# Designing a minibinder for a PTS EIIB protein

The target is a PTS EIIB type-4 domain-containing protein from Bacillota.

Target sequence: MSIVLGRVDYRLLHGIVATMWAPQSGAQRVMVIDDRTANDPIIKESMRLGKPAGMACSIITEETAMKNFKAGKYDDHKVFVVCEDPGVFLRLQEAGQKIPRIVIGITRDRDSGTKVSSRASVKDEEKPIYKKLMENGCEVDVQFTTTDKAVKLSHAMEL

Starting binder sequence: DDDDDDDDDDADEETRAEILFERAKRFFKKGELSDESAISLIEVFLEKGYPEHARRLRRFFRRNPDNGPYIVRAIEARLDEYGFQ

Predicted starting complex, target first:
Amino acid sequence: MSIVLGRVDYRLLHGIVATMWAPQSGAQRVMVIDDRTANDPIIKESMRLGKPAGMACSIITEETAMKNFKAGKYDDHKVFVVCEDPGVFLRLQEAGQKIPRIVIGITRDRDSGTKVSSRASVKDEEKPIYKKLMENGCEVDVQFTTTDKAVKLSHAMEL
Amino acid sequence: DDDDDDDDDDADEETRAEILFERAKRFFKKGELSDESAISLIEVFLEKGYPEHARRLRRFFRRNPDNGPYIVRAIEARLDEYGFQ
């Protein structure tokens, strides 16, 4: 089985994602799907240096992710996926990937949209993305650290 | 493989940090190192316990007068945040 957890976090594989979420996810691979990061050799290499020890690491574009999942490249791994854009998760799901759970952690524009935590907001254009993810069987939670209580997105805002 | 998956676990982590440091200097000299990229690299050096690589970048940027003050101040702020000088 491939994807075991997703996280929406604009810092991608930095901070508590690298030190808490990735190592505690139960995954064998942490995957950053972000076109800008994948195409900047300094940011990419610095992010790869920061990966948890003993964990496989992918820092790839969305196009590469779609190709590789379709080809079954990650079928032997449990994968933790980190994205800034929740639309990536929906497109993966629409492409046939099962995503049991996504955690909204930290968003870039916390003062726009509907505030769902002190660190995260959901923009109006993102609401239908999260609604569709949940309709297709994905649990969507709001949670900052791994020790914080998770709050279901449906309890944090109207969808 | 063209998907750039990183399974090279044999590379010495400190050696990779040194390679990144030298690459950042080369990109800067070519005008290809953004402030965002430099700051990201500094943060990873500090998170992984390589404060000397961060200090070397600060020293490098101080010696290059075309930087402006922003990147040096940003590095100093990160060093202070992580408890280094």

All structures and outcomes described here are computed predictions, and none comes from an assay.

## Trial 1: V44Y

With V44Y, predicted binding weakens relative to the starting design, which remains the template. In the binder's second helix, V44 rests against target S46 and L49. The tyrosine variant cannot be docked reliably, which suggests that this site has too little room for an aromatic ring.

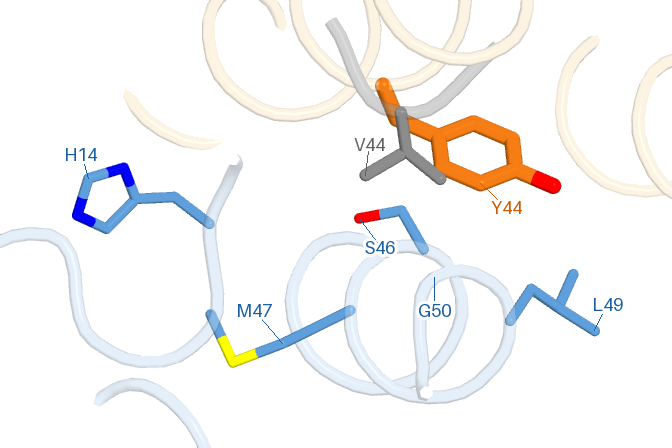
V44Y near target H14, S46, M47, L49 and G50, with the old side chain in gray, the new one in orange and target residues in blue. Here and below, any dashes link polar atoms that lie close in one sampled model; some don't hold up in repeat predictions, and the text doesn't count them.

## Trial 2: D6W and L20Y

Together, D6W and L20Y decrease the binder's predicted affinity, and neither is kept. D6, in the acidic N-terminal tail, only grazes the target, while L20 in the first helix lies against target E45 and S46. The variant's placement is uncertain, and either bulky ring could be responsible.

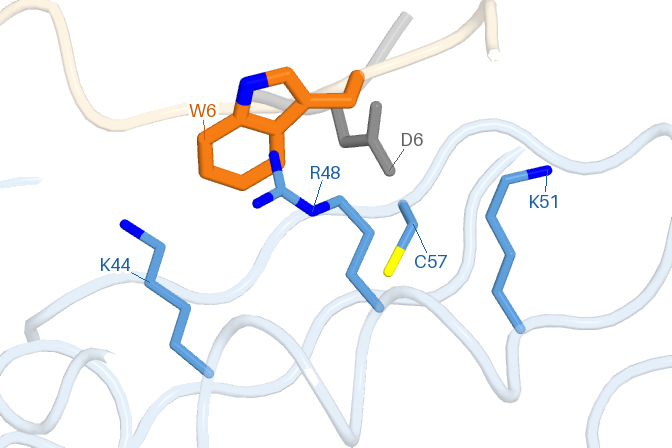
D6W near target K44, R48, K51 and C57.

## Trial 3: D6Q and D10P

The variant carrying D6Q and D10P performs better than the template in the prediction and takes its place. Binder D6 brushes target R48, A56 and C57, whereas Q6 makes no lasting contact here, and neither D10 nor P10 engages the target. The contacts do not explain the gain, although removing two charges and adding a proline may change how the tail lies.

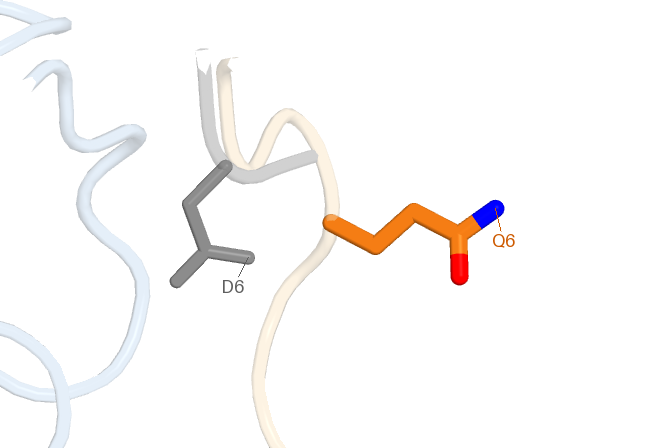
D6Q, with the old binder laid onto the new pose and no target residue close enough to draw.

## Trial 4: S37A and L79M

With S37A and L79M in place, modelled binding is stronger than for the template, and both carry forward. In the second helix, A37 gives up the serine's hydrogen bond to target D40 but stays against target I42 and I43. Nearby, binder S40 gains a hydrogen bond to target H14, and binder L41 leaves target S46.

Alanine favors helices and plausibly suits the two isoleucines. Position 79, in the fourth helix, stays clear of the target, but its share of the gain cannot be separated.

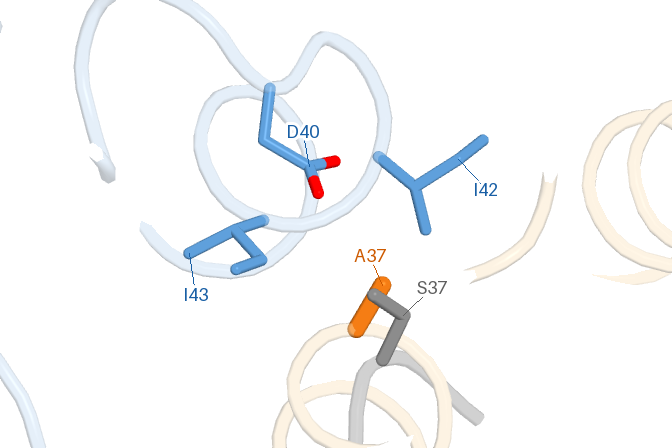
S37A near target D40, I42 and I43.

## Trial 5: A24W and E43Q

With A24W and E43Q, predicted binding weakens sharply, and the template stands. Binder A24 in the first helix lightly touches target I42, and binder E43 in the second skirts target R11 and H14. No dependable binding mode emerges for the variant. Tryptophan may crowd the interface, or glutamine may forfeit a useful attraction to the arginine.

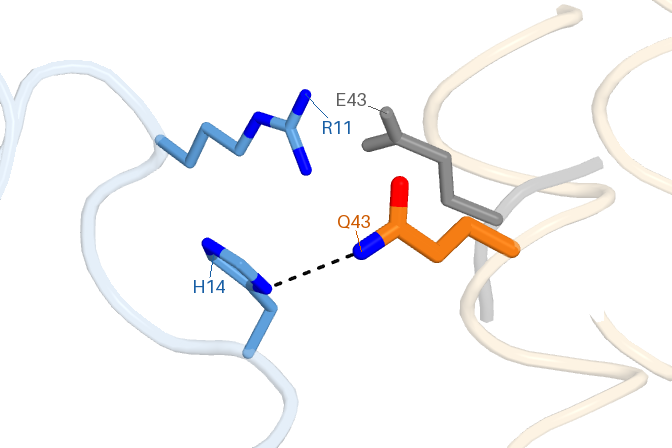
E43Q near target R11 and H14.

## Trial 6: D4G

Within the binder, D4G increases predicted affinity and joins the template. The tail's D4 forms salt bridges with target R29 and K73. G4 instead makes a backbone-to-backbone hydrogen bond with I59, in a target strand. Binder D5 gains a hydrogen bond to target S58 and a salt bridge to K73, and binder D2 pairs with target R48, though binder D8 loses target K51.

Glycine's flexibility probably lets the tail lie close along the strand while neighboring aspartates supply the charge pairing.

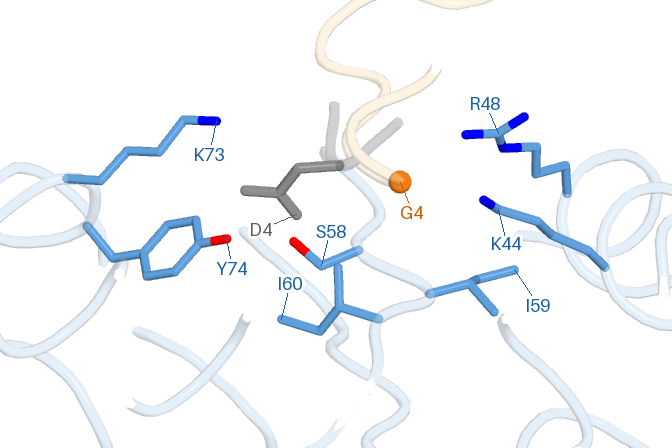
D4G near target K44, R48, S58, I59, I60, K73 and Y74.

## Trial 7: A17G

The A17G variant is predicted to perform worse than the template and is set aside. Either residue, in the first helix, only grazes target L49, but binder F45 now loses L49 and binder K48 loses target G50. Glycine tends to destabilize helices, so it may loosen the surface that surrounds the leucine.

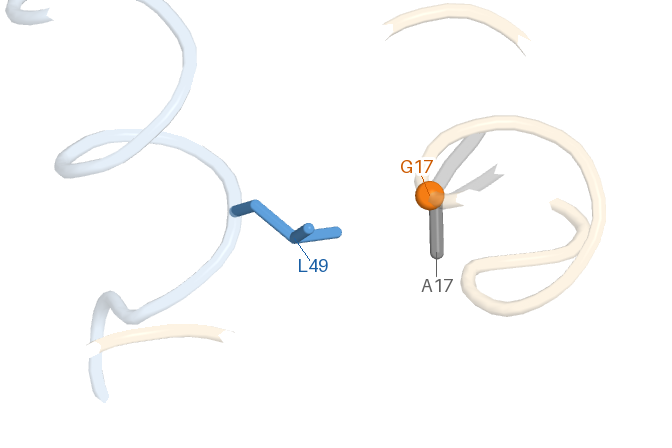
A17G beside target L49.

## Trial 8: E36D

With E36D in place, computed binding is about the same as for the template, which keeps E36. This glutamate in the second helix forms salt bridges with target R36 and R108 and touches target I43. The shorter aspartate retains only R36, so that pairing appears to be enough at this position.

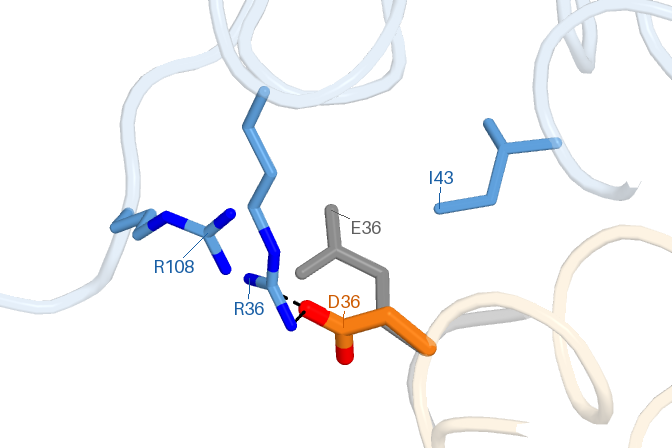
E36D near target R36, I43 and R108.

## Trial 9: D9F

With D9F, predicted binding weakens, and D9 stays. This tail aspartate forms a salt bridge with target K51, lies against A53 and accepts a hydrogen bond from the G54 backbone. Phenylalanine can make neither polar interaction and moves to target E45. Binder L41 also loses target I42, and binder E43 and E47 lose target H14, suggesting that D9 helps position more than the tail.

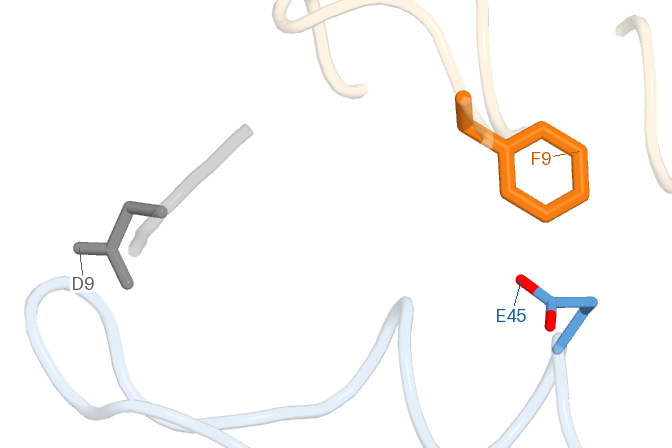
D9F near target E45, with the old binder laid onto the new pose.

## Trial 10: S40I

The S40I replacement increases the binder's predicted affinity and is carried forward. In the second helix, S40 hydrogen-bonds to target H14 and S46 and touches I43. Isoleucine gives up those bonds and nestles against H14 and I43.

Its larger nonpolar surface probably fills the site better. The gain comes even though binder L41, E47 and E81 lose contact with target I42, H14 and R11, respectively.

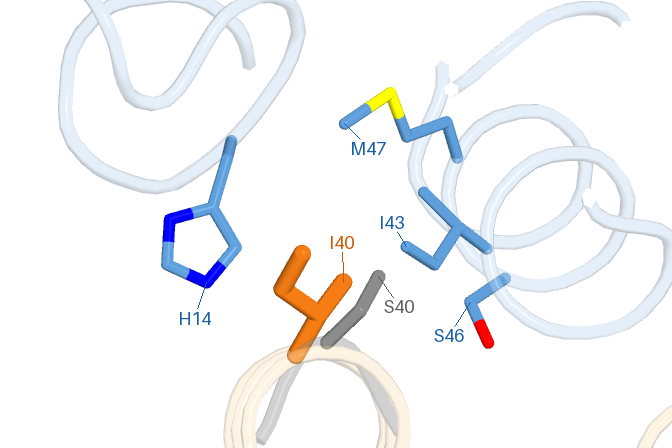
S40I near target H14, I43, S46 and M47.

## Trial 11: R23L and F27L

The variant with R23L and F27L performs far worse than the template in the prediction and is discarded. Both leucines in the first helix still touch target I42, but L27 lacks the phenylalanine's contact with target P41. The binder shifts, and its tail loses the G4 bond to target I59 and the D5 links to target S58 and K73.

New contacts from binder D1, D2 and D3 do not compensate. Leucine may be too short at either position, but the trial cannot say which.

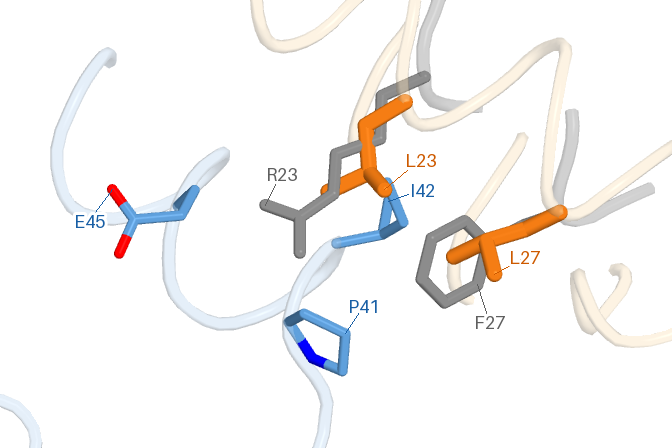
R23L and F27L near target P41, I42 and E45.

## Trial 12: G4N and L33F

With G4N and L33F in place, predicted binding is weaker, so the template is retained. Binder position 33, in the loop before the second helix, touches target I42 with either side chain. N4, however, loses the backbone bond to target I59 and merely brushes R48. Binder D2 and D3 lose salt bridges as D3 moves to target S58 and I60. This fits a preference for glycine at position 4, though F33 may contribute.

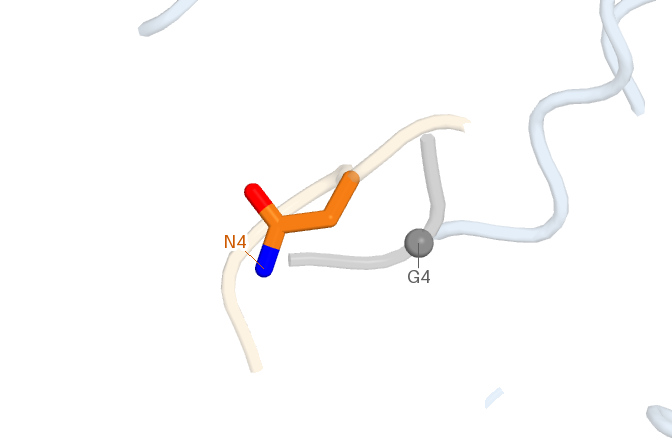
G4N, with the old binder laid onto the new pose and no target residue close enough to draw.

## Trial 13: R16E

With R16E, predicted binding improves, and the variant becomes the template. In the first helix, R16 leans on target L49, whereas E16 has no persistent partner on the target. Binder K48 gains a hydrogen bond to the backbone of target K51. Negative charge may be more welcome near target R48, but direct contacts at position 16 do not explain the gain.

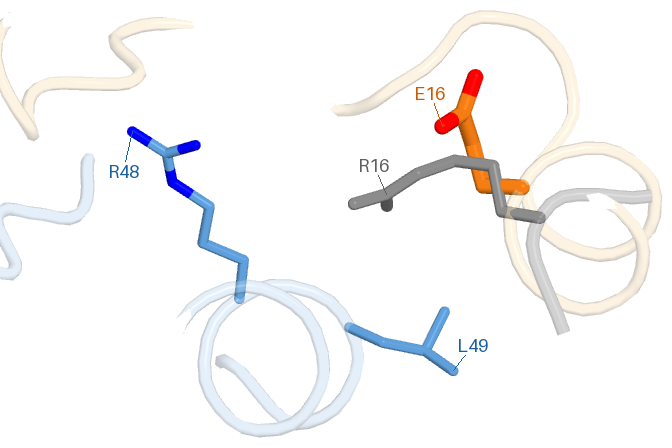
R16E near target R48 and L49.

## Trial 14: E13I and E16R

Together, E13I and E16R decrease predicted affinity, and both glutamates are kept. In the first helix, E13 lies against target L49, which the branched isoleucine hardly reaches. The restored R16 forms a salt bridge with target E45, but this does not rescue the variant. The result agrees with the earlier preference for E16 and leaves the effect of I13 unresolved.

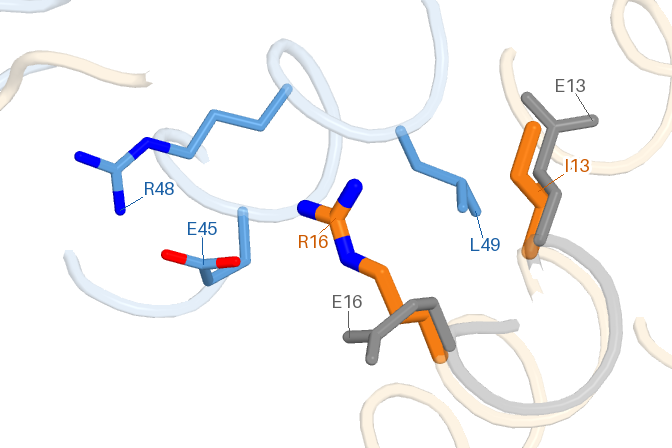
E16R and E13I near target E45, R48 and L49.

## Trial 15: D7S and L41M

The variant with D7S and L41M is predicted to perform worse than the template and is dropped. Serine loses the salt bridge between binder D7 and target R29. In the second helix, M41 touches target I42 where L41 touches S46. The tail rearranges, gaining contacts through D1, D2 and D3 but losing links to target K44, S58 and I59 from D2, D5 and G4. Either replacement could be the cause.

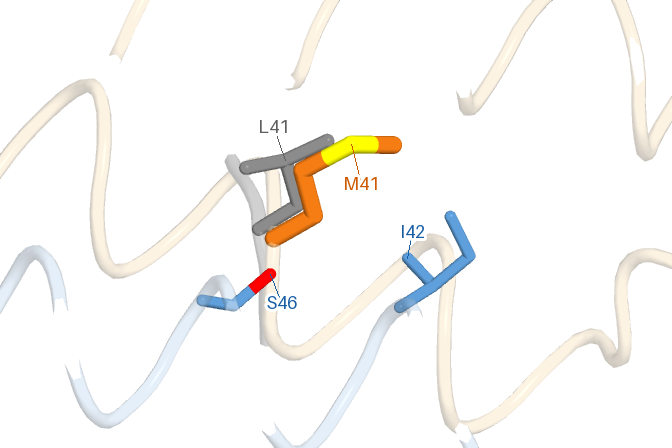
L41M near target I42 and S46.

## Trial 16: D7N

With D7N in place, modelled binding is weaker than for the template, which keeps D7. Asparagine is similar in size but neutral, and it only skims target G54. Binder D7 and D5 both lose their salt bridges to target R29, binder D2 loses target K44, and the G4 bond to target I59 breaks again, while binder D1 moves to target I60 and T61.

Serine and asparagine both accompany a displaced tail, so the charge on D7 probably holds it in register.

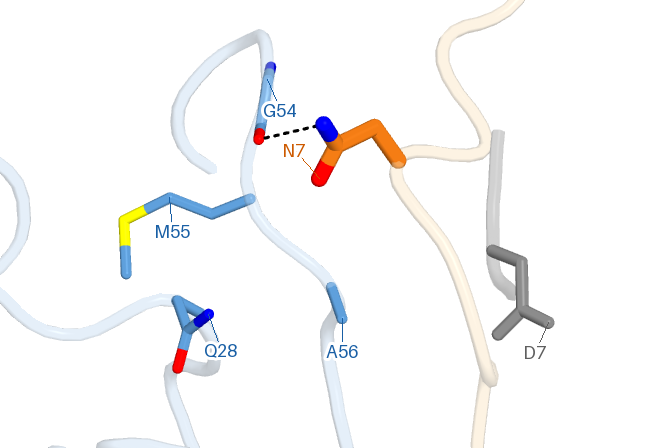
D7N near target Q28, G54, M55 and A56, with the old binder laid onto the new pose.

## The final design

The best design is the template from trial 13, carrying D4G, D6Q, D10P, R16E, S37A, S40I and L79M. It is predicted to bind far better than the starting design, and its interface is modelled with confidence.

Final binder sequence: DDDGDQDDDPADEETEAEILFERAKRFFKKGELSDEAAIILIEVFLEKGYPEHARRLRRFFRRNPDNGPYIVRAIEARMDEYGFQ

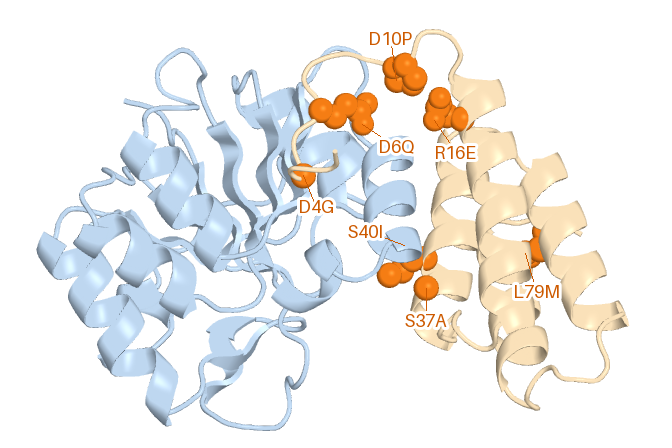
The final complex, with the target in pale blue, the binder in pale orange and side chains that differ from the start as orange spheres.

## What the target wants from a binder

The predictions favor nonpolar cover for the target helix that bears I42, I43, S46 and L49. Binder F27, L33, A37 and the long side chain of R23 gather around I42, and I40 covers I43. Binder L20, L41 and V44 meet S46, while E13, A17, L20, V44, F45 and K48 surround L49. At the edges, either acid at binder position 36 pairs with target R36, binder E43 meets target R11 and H14, and glutamate is preferred to arginine at position 16.

The predictions also favor an acidic tail laid along the target strand. Binder G4 and, in the final model, Q6 bond through their backbones to target I59 and C57. Binder D2 pairs with target K44 and R48, D3 and D5 with K73, D5 and D7 with R29, and D9 with K51.

Single replacements argue against tyrosine at position 44, glycine at 17, asparagine at 7 and phenylalanine at 9. Paired replacements caution, less specifically, against large rings at 6, 20 and 24, and against leucine at both 23 and 27. Overall, the predictions favor side chains that fit closely around the target helix, with the tail's charges arranged so that its backbone can reach the strand.